How do you grip a surface that is greasy and charged at once? Our target, a BrnT family toxin from Acidobacteriota, sets aliphatic and aromatic side chains right beside acidic and polar ones. A binder has to cover the first kind without burying the second unpartnered, and ours, a nanobody, must do it with a few short loops.

Here is the target: MDNSNFDWDDANILHLAEHQVSPEEAEEVVLGDPMELQFAKSAQGEDRWEYLGETVPGRFLLVVISMRGEKVRVVTAYEPIRRLKLIYLRFRQETNERF

And here is the starting nanobody: QVQLVESGGGLVQAGGSLRLSCAASGFDVRRSNMYWYRQAPGKEREWVAAIFAFESTTEYADSVKGRFTISRDNAKNTVYLQMNSLKPEDTAVYYCYVFAPPHYWGQGTQVTVSA

Predicted starting complex, target first:
């Protein structure tokens, strides 16, 4: 995993910790070919991307990112509500990806 | 590695149609939101259309609504832009785009619409 692609500082590390998510878990989701949710455009000009996926051990997370220059900045990450988890599982089954 | 390859551009008379293709590799087009952008000479690159992974919904810039249709063929891992009722102002290089991260752009395909 190439950590040079992610922009971590105390602010977003601590914010993720509020949701019991580590930087490593968020990176695993982003790099693990997640399902992208609908694009949530910020009126402040910062584009955001929402991903639904799982960590290597299988923890399901919703991860929101933006770009800071050429680096990925994780804005927030948390465990999705059960409805989203079920939608993701159905989507993955339909794409025939192995677990 | 992610790669996007556009094709289908060319010269067409106003009122005509073209279909652009974006062949993707290195990721599954079903899992990512995919976009078409265009850039006319001397102008900034502008968004044209999007197809979203979640629920397969689509969105379009106002300037192309009703004339352009974005779609995908999951078996071919390819996204299309069907362009109908073309106008000279549609003349541009058209780019396929995905954020997977980082940002990935295709090389672009030239569309030229003559009066």

Every structure and binding outcome here is computed rather than measured. We number residues sequentially along each chain, not by an antibody scheme. All swaps are in the binder, and each variant is built on the running best. At first that is the starting design, which has no reliable predicted position on the target, so we cannot say what its residues touch.

## Variant 1: F54V/T57Y

We begin in CDR2, trading an aromatic ring for a small branched side chain at 54, and a small hydroxyl side chain for a ring at 57. Next to the running best, the F54V/T57Y variant is predicted to bind the target worse. Its placement is also uncertain, so no contact explains the loss.

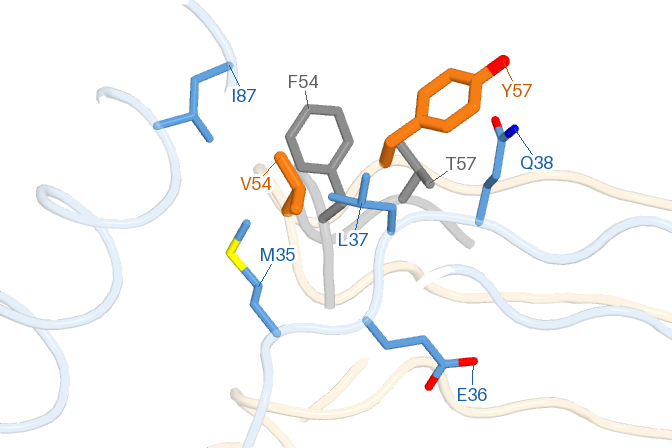
F54V/T57Y near target M35, L37, Q38 and I87, with old side chains gray, new ones orange and target residues blue, as in all the close-ups. These views use one predicted model apiece and draw its polar contacts as dashes; the description keeps to bonds found in a majority of the models.

## Variant 2: R30S/R31G

Now to CDR1, where two long, positive arginines give way to serine and glycine. R30S/R31G, when placed in the running best, shifts predicted binding unfavorably. Losing charge or reach might matter, but without a dependable structure that is a guess.

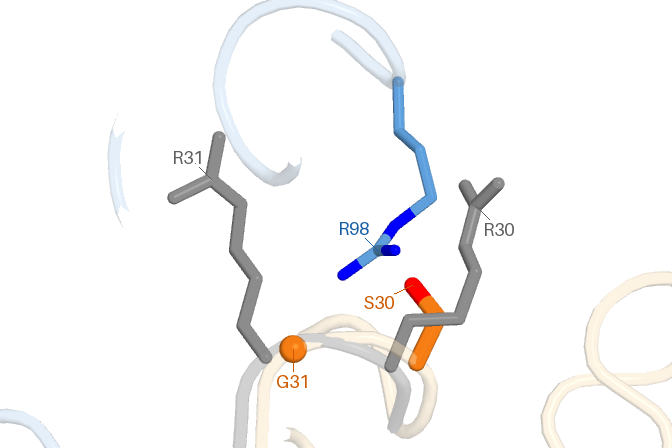
R30S/R31G with target R98, the old binder overlaid on the new pose.

## Variant 3: R30M/F54L

Here a CDR1 arginine becomes a flexible, uncharged methionine, while the CDR2 phenylalanine becomes leucine, still greasy but no longer flat. Variant R30M/F54L behaves in the modelling as a compromised binder. It finds no convincing place on the toxin either.

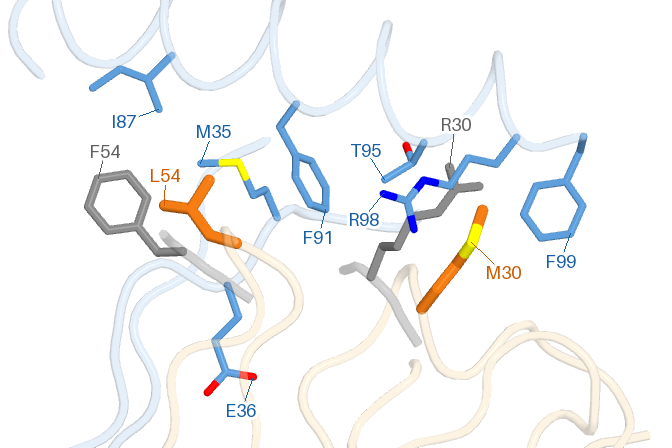
R30M/F54L with target M35, I87, F91, T95 and R98.

## Variant 4: R30S/R31F

We return to the CDR1 arginines, this time pairing serine with a bulky aromatic ring. After R30S/R31F, the binder is expected to lose affinity relative to the running best. The docking stays unresolved, but ring and glycine at 31 have now both fallen short alongside R30S.

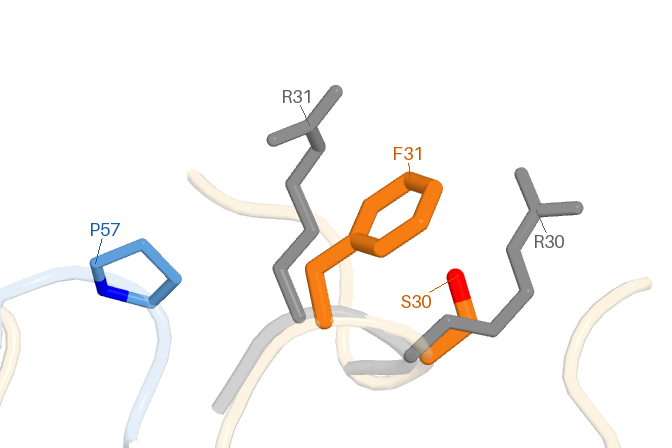
R30S/R31F with target P57, the old binder overlaid on the new pose.

## Variant 5: E59M/Y97T

These swaps remove a negative charge from CDR2 and an aromatic ring from the base of CDR3. Set against the running best, E59M/Y97T is computed to bind less well. We have no trustworthy contacts to tell us why.

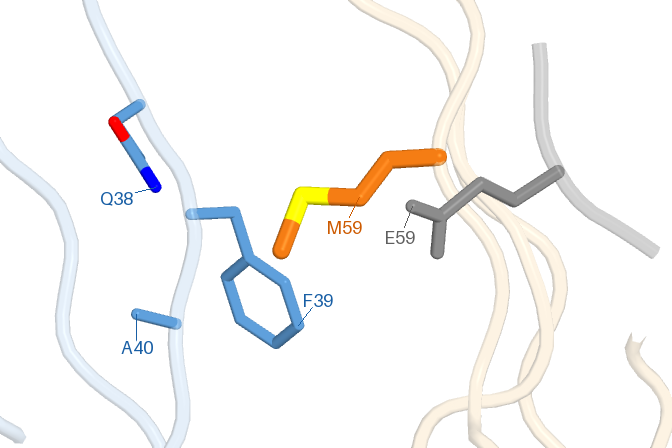
The E59M swap with target Q38, F39 and A40.

## Variant 6: R31V/Y35M

Both swaps make CDR1 less polar, taking away arginine's charge and tyrosine's hydroxyl. Placed in the running best, R31V/Y35M moves predicted binding in the unfavorable direction. The added grease brings no well-defined interface with it.

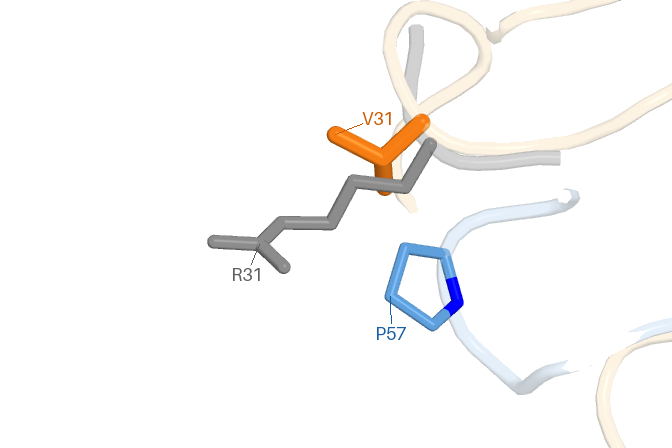
The R31V swap with target P57, the old binder overlaid on the new pose.

## Variant 7: Y35N/F54W

Next, a CDR1 tyrosine shrinks to a polar asparagine, and the CDR2 phenylalanine grows to tryptophan. The Y35N/F54W variant comes out as a weaker predicted binder, again with no settled placement. Valine, leucine and tryptophan at 54 have each accompanied a loss, though always with a second swap.

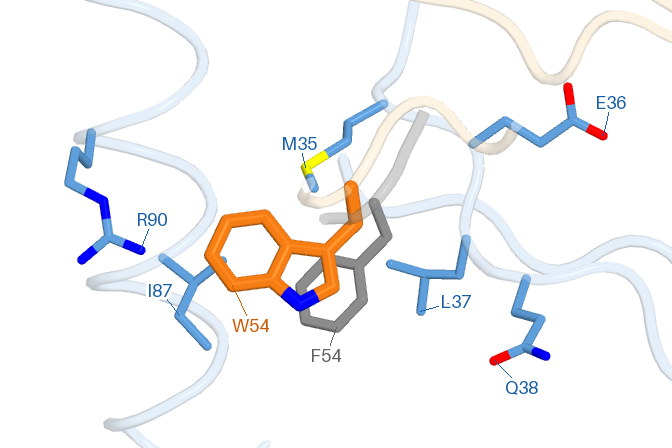
The F54W swap with target M35, L37, Q38, I87 and R90.

## Variant 8: D28Y/N33K

This pair makes CDR1 more positive, replacing an aspartate with tyrosine and an asparagine with lysine. After D28Y/N33K, computed affinity falls below that of the running best, which remains the starting design. The complex is still ill defined, and extra positive charge is apparently not enough.

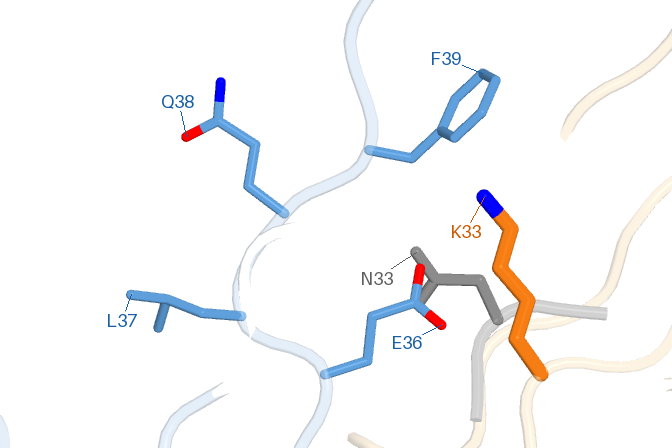
The N33K swap with target E36, L37, Q38 and F39.

## Variant 9: D28T/R31K

Staying in CDR1, we replace the same aspartate with a small, neutral threonine and exchange arginine for lysine. Next to the running best, the D28T/R31K variant is predicted to bind far better, and we carry both swaps forward.

Now we have an interface to read. Binder T28 hydrogen-bonds to target D33, with the backbone also taking part. Binder K31 forms a salt bridge with that same aspartate, hydrogen-bonds to its backbone, and lies along target D33, P34 and M35. It also pairs backbone to backbone with target E36.

Plausibly, an aspartate at 28 would repel target D33, whereas threonine can donate a hydrogen bond. Arginine and lysine share a charge, so any advantage at 31 presumably comes from fit. We cannot divide the credit between the two.

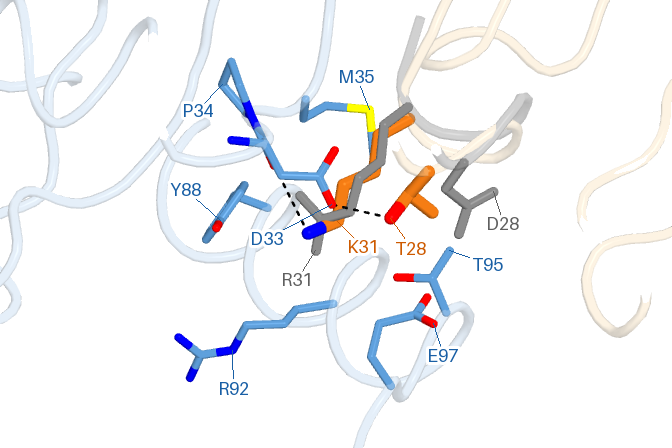
D28T/R31K with target D33, P34 and M35.

## Variant 10: S32G/A100R

Binder S32 in CDR1 only grazes target E36, and A100 in CDR3 only grazes target Y51. We shrink the first to glycine and extend the second to arginine. S32G/A100R, when placed in the running best, shifts predicted binding favorably, so both are kept.

G32 remains marginal, but R100 forms a salt bridge with target D33, hydrogen-bonds to the backbone of target P34 and rests against that proline. Binder P101 loses its contact with target M1. Reaching the acidic loop from a second CDR is the likely benefit, although the arginine is not tested alone.

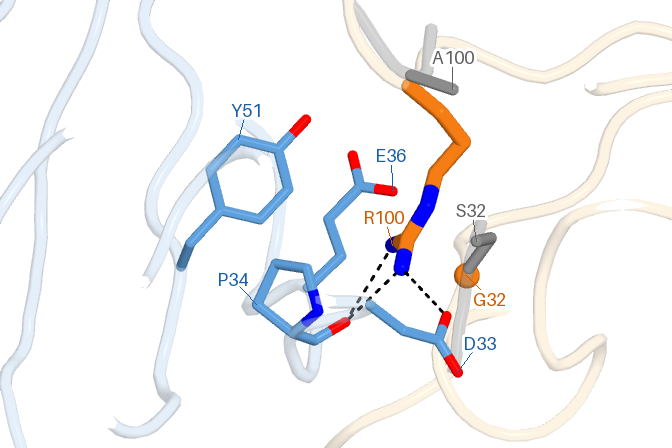
S32G/A100R with target D33, P34, E36 and Y51.

## Variant 11: G32A/P102G

Binder G32, at the fringe of target E36, gains a methyl group. P102 in CDR3, which has no lasting contact with the target, becomes glycine. Variant G32A/P102G behaves in the modelling as an improved binder and becomes the running best.

The contacts do not explain this. A32 still just brushes target E36, and G102 hardly reaches target M1. Binder F99 even loses a backbone hydrogen bond to target Y51, while binder P101 leaves target Y51 and I65. Perhaps alanine steadies CDR1, or glycine lets CDR3 relax.

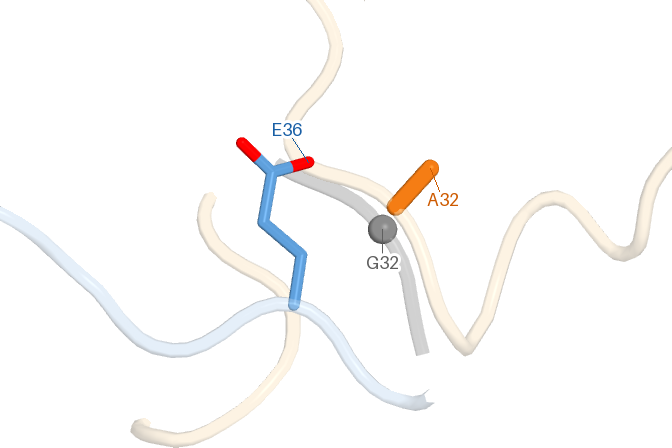
The G32A swap with target E36.

## Variant 12: F99I/P101I

In CDR3, binder F99 sits against the target's strand residues W49, I65 and M67, and P101 against target M1, V30 and V72. Both become isoleucine. After F99I/P101I, the binder is expected to show a large loss in affinity, and the running best stands.

I99 keeps target W49 and gains a backbone hydrogen bond to target Y51, but gives up I65 and M67. I101 touches target V30, L31 and V72, and binder F52 loses target Q38. Greasiness alone seems insufficient: the broad ring, the rigid proline, or both may supply a shape that isoleucine cannot.

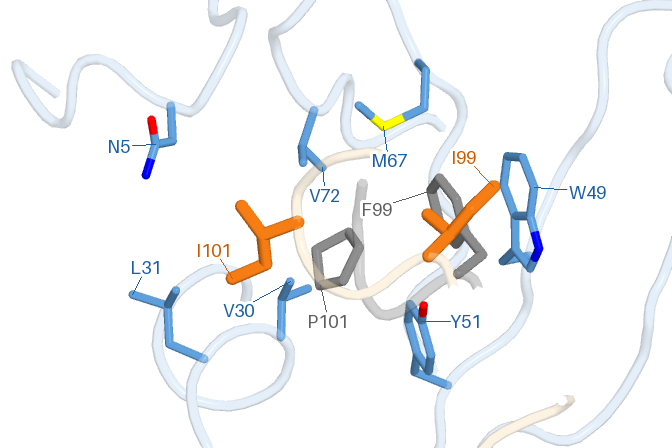
F99I/P101I with target V30, L31, W49, Y51, M67 and V72.

## Variant 13: F54A/R100K

Binder F54 covers a hydrophobic patch formed by target M35, L37, L84 and I87, while R100 holds target D33 and P34. We cut the ring back to alanine and turn the arginine into lysine. Compared with the running best, F54A/R100K is predicted to bind worse.

A54 retains only target L37. K100 keeps the charge but loses the salt bridge and hydrogen bond, merely skimming target D33, P34 and Y51. New contacts, a salt bridge from binder R30 to target E94 and binder P101 against target I65, do not make up the difference. The cost may come from uncovering the patch, from losing arginine's reach and forked hydrogen-bonding tip, or both.

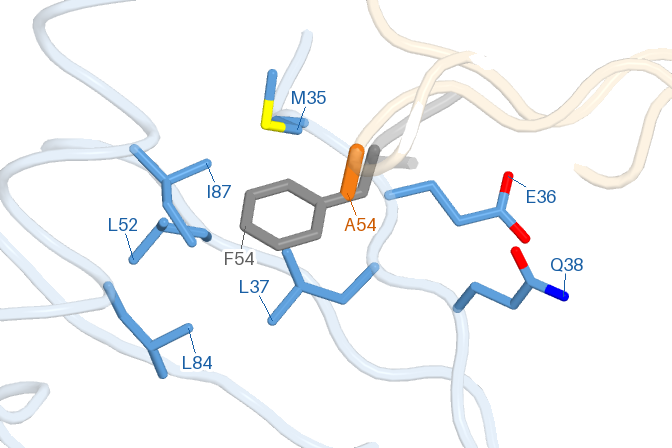
The F54A swap with target M35, L37, L84 and I87.

## Variant 14: F99G/R100Y

Now binder F99 loses the side chain that meets target W49, I65 and M67, and R100, the partner of target D33 and P34, becomes tyrosine. Introduced into the running best, F99G/R100Y shifts predicted binding sharply for the worse.

G99 makes only glancing contact with target W49 and Y51, as does Y100 with target V30 and Y51. Binder P101 picks up target I65, but the new ring does not stand in for the old one. Losing a hydrophobic anchor and a salt bridge together probably explains the large drop.

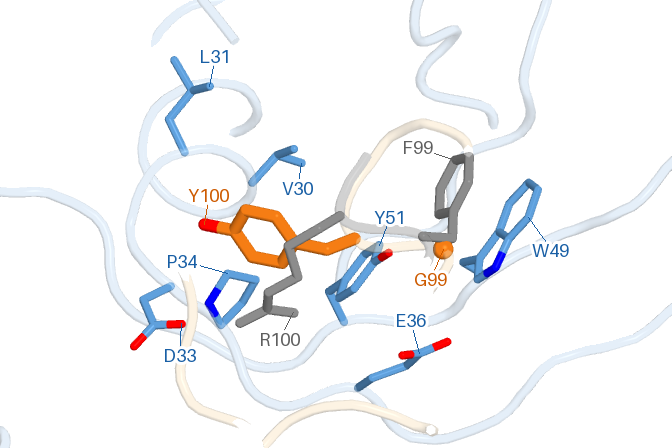
F99G/R100Y with target V30, D33, P34, W49 and Y51.

## Variant 15: E55T/P101R

Binder E55 in CDR2 leans on target Q38, and P101 nestles among target M1, V30 and V72. They become threonine and arginine. Variant E55T/P101R behaves in the calculations as a severely compromised binder.

The nanobody no longer has a reliable placement. A long, charged side chain is plausibly a poor guest in proline's greasy niche, though E55T may contribute.

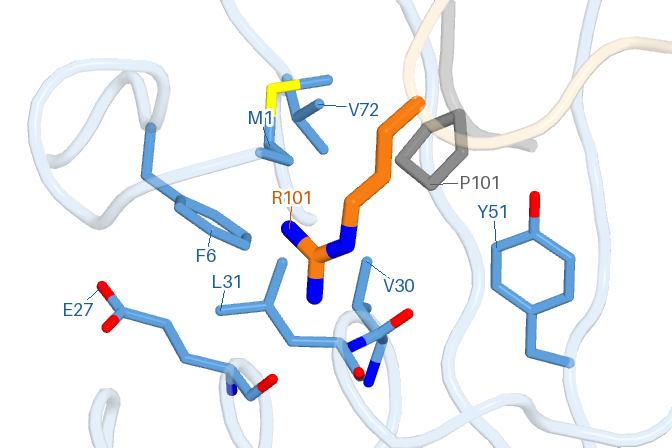
The P101R swap with target M1, V30, L31, Y51 and V72, the variant overlaid on the earlier design's pose.

## Variant 16: E55T/P101K

Again threonine replaces the glutamate beside target Q38, and this time lysine replaces the proline against target M1, V30 and V72. After E55T/P101K, predicted affinity drops far below the running best, and the placement is again uncertain.

Isoleucine, arginine and lysine at 101 have all accompanied large losses, so proline's shape may matter as well as its lack of charge. But both charged variants share E55T, which could itself be responsible.

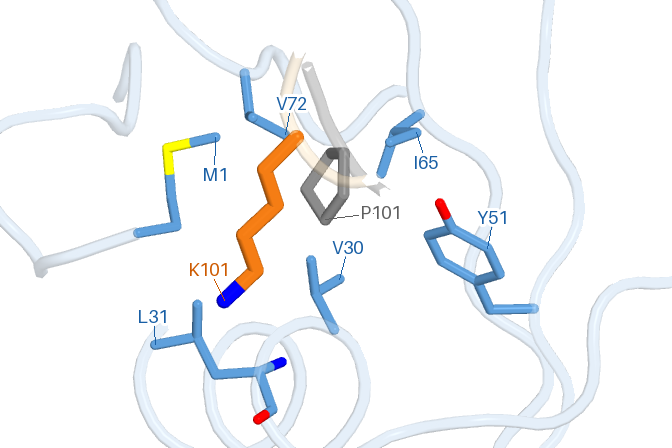
The P101K swap with target M1, V30, L31, Y51 and V72, the variant overlaid on the earlier design's pose.

## What this target wants

The best design overall is variant 11, carrying D28T/R31K/S32A/A100R/P102G. It has a confidently modelled interface and is predicted to bind far better than the start.

Here is its sequence: QVQLVESGGGLVQAGGSLRLSCAASGFTVRKANMYWYRQAPGKEREWVAAIFAFESTTEYADSVKGRFTISRDNAKNTVYLQMNSLKPEDTAVYYCYVFRPGHYWGQGTQVTVSA

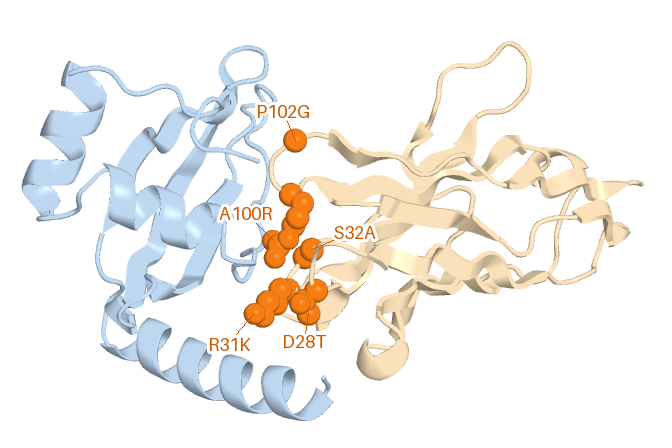
The final complex, with the target pale blue, the binder pale orange and side chains that differ from the start as orange spheres.

The predictions favor surrounding target D33 with hydrogen-bond donors and positive charge: a small hydroxyl side chain at binder 28, lysine at 31 and arginine at 100. Polar binder N33 and T57 extend the hydrogen bonding to target E36 and Q38.

Around that polar center, they favor shaped hydrophobic contacts. Phenylalanine at binder 54 covers target M35, L37, L84 and I87, phenylalanine at binder 99 covers target W49, I65 and M67, and a compact proline at 101 meets target M1, V30 and V72. Alanine at binder 32 and glycine at 102 hardly touch the target and may help through loop shape.

Since every swap comes paired, the cautions are inferences too. The predictions argue against an acid at binder 28, smaller side chains at 54 or 99, treating lysine and arginine as interchangeable at 100, and replacing proline 101, particularly with a charge while also changing E55.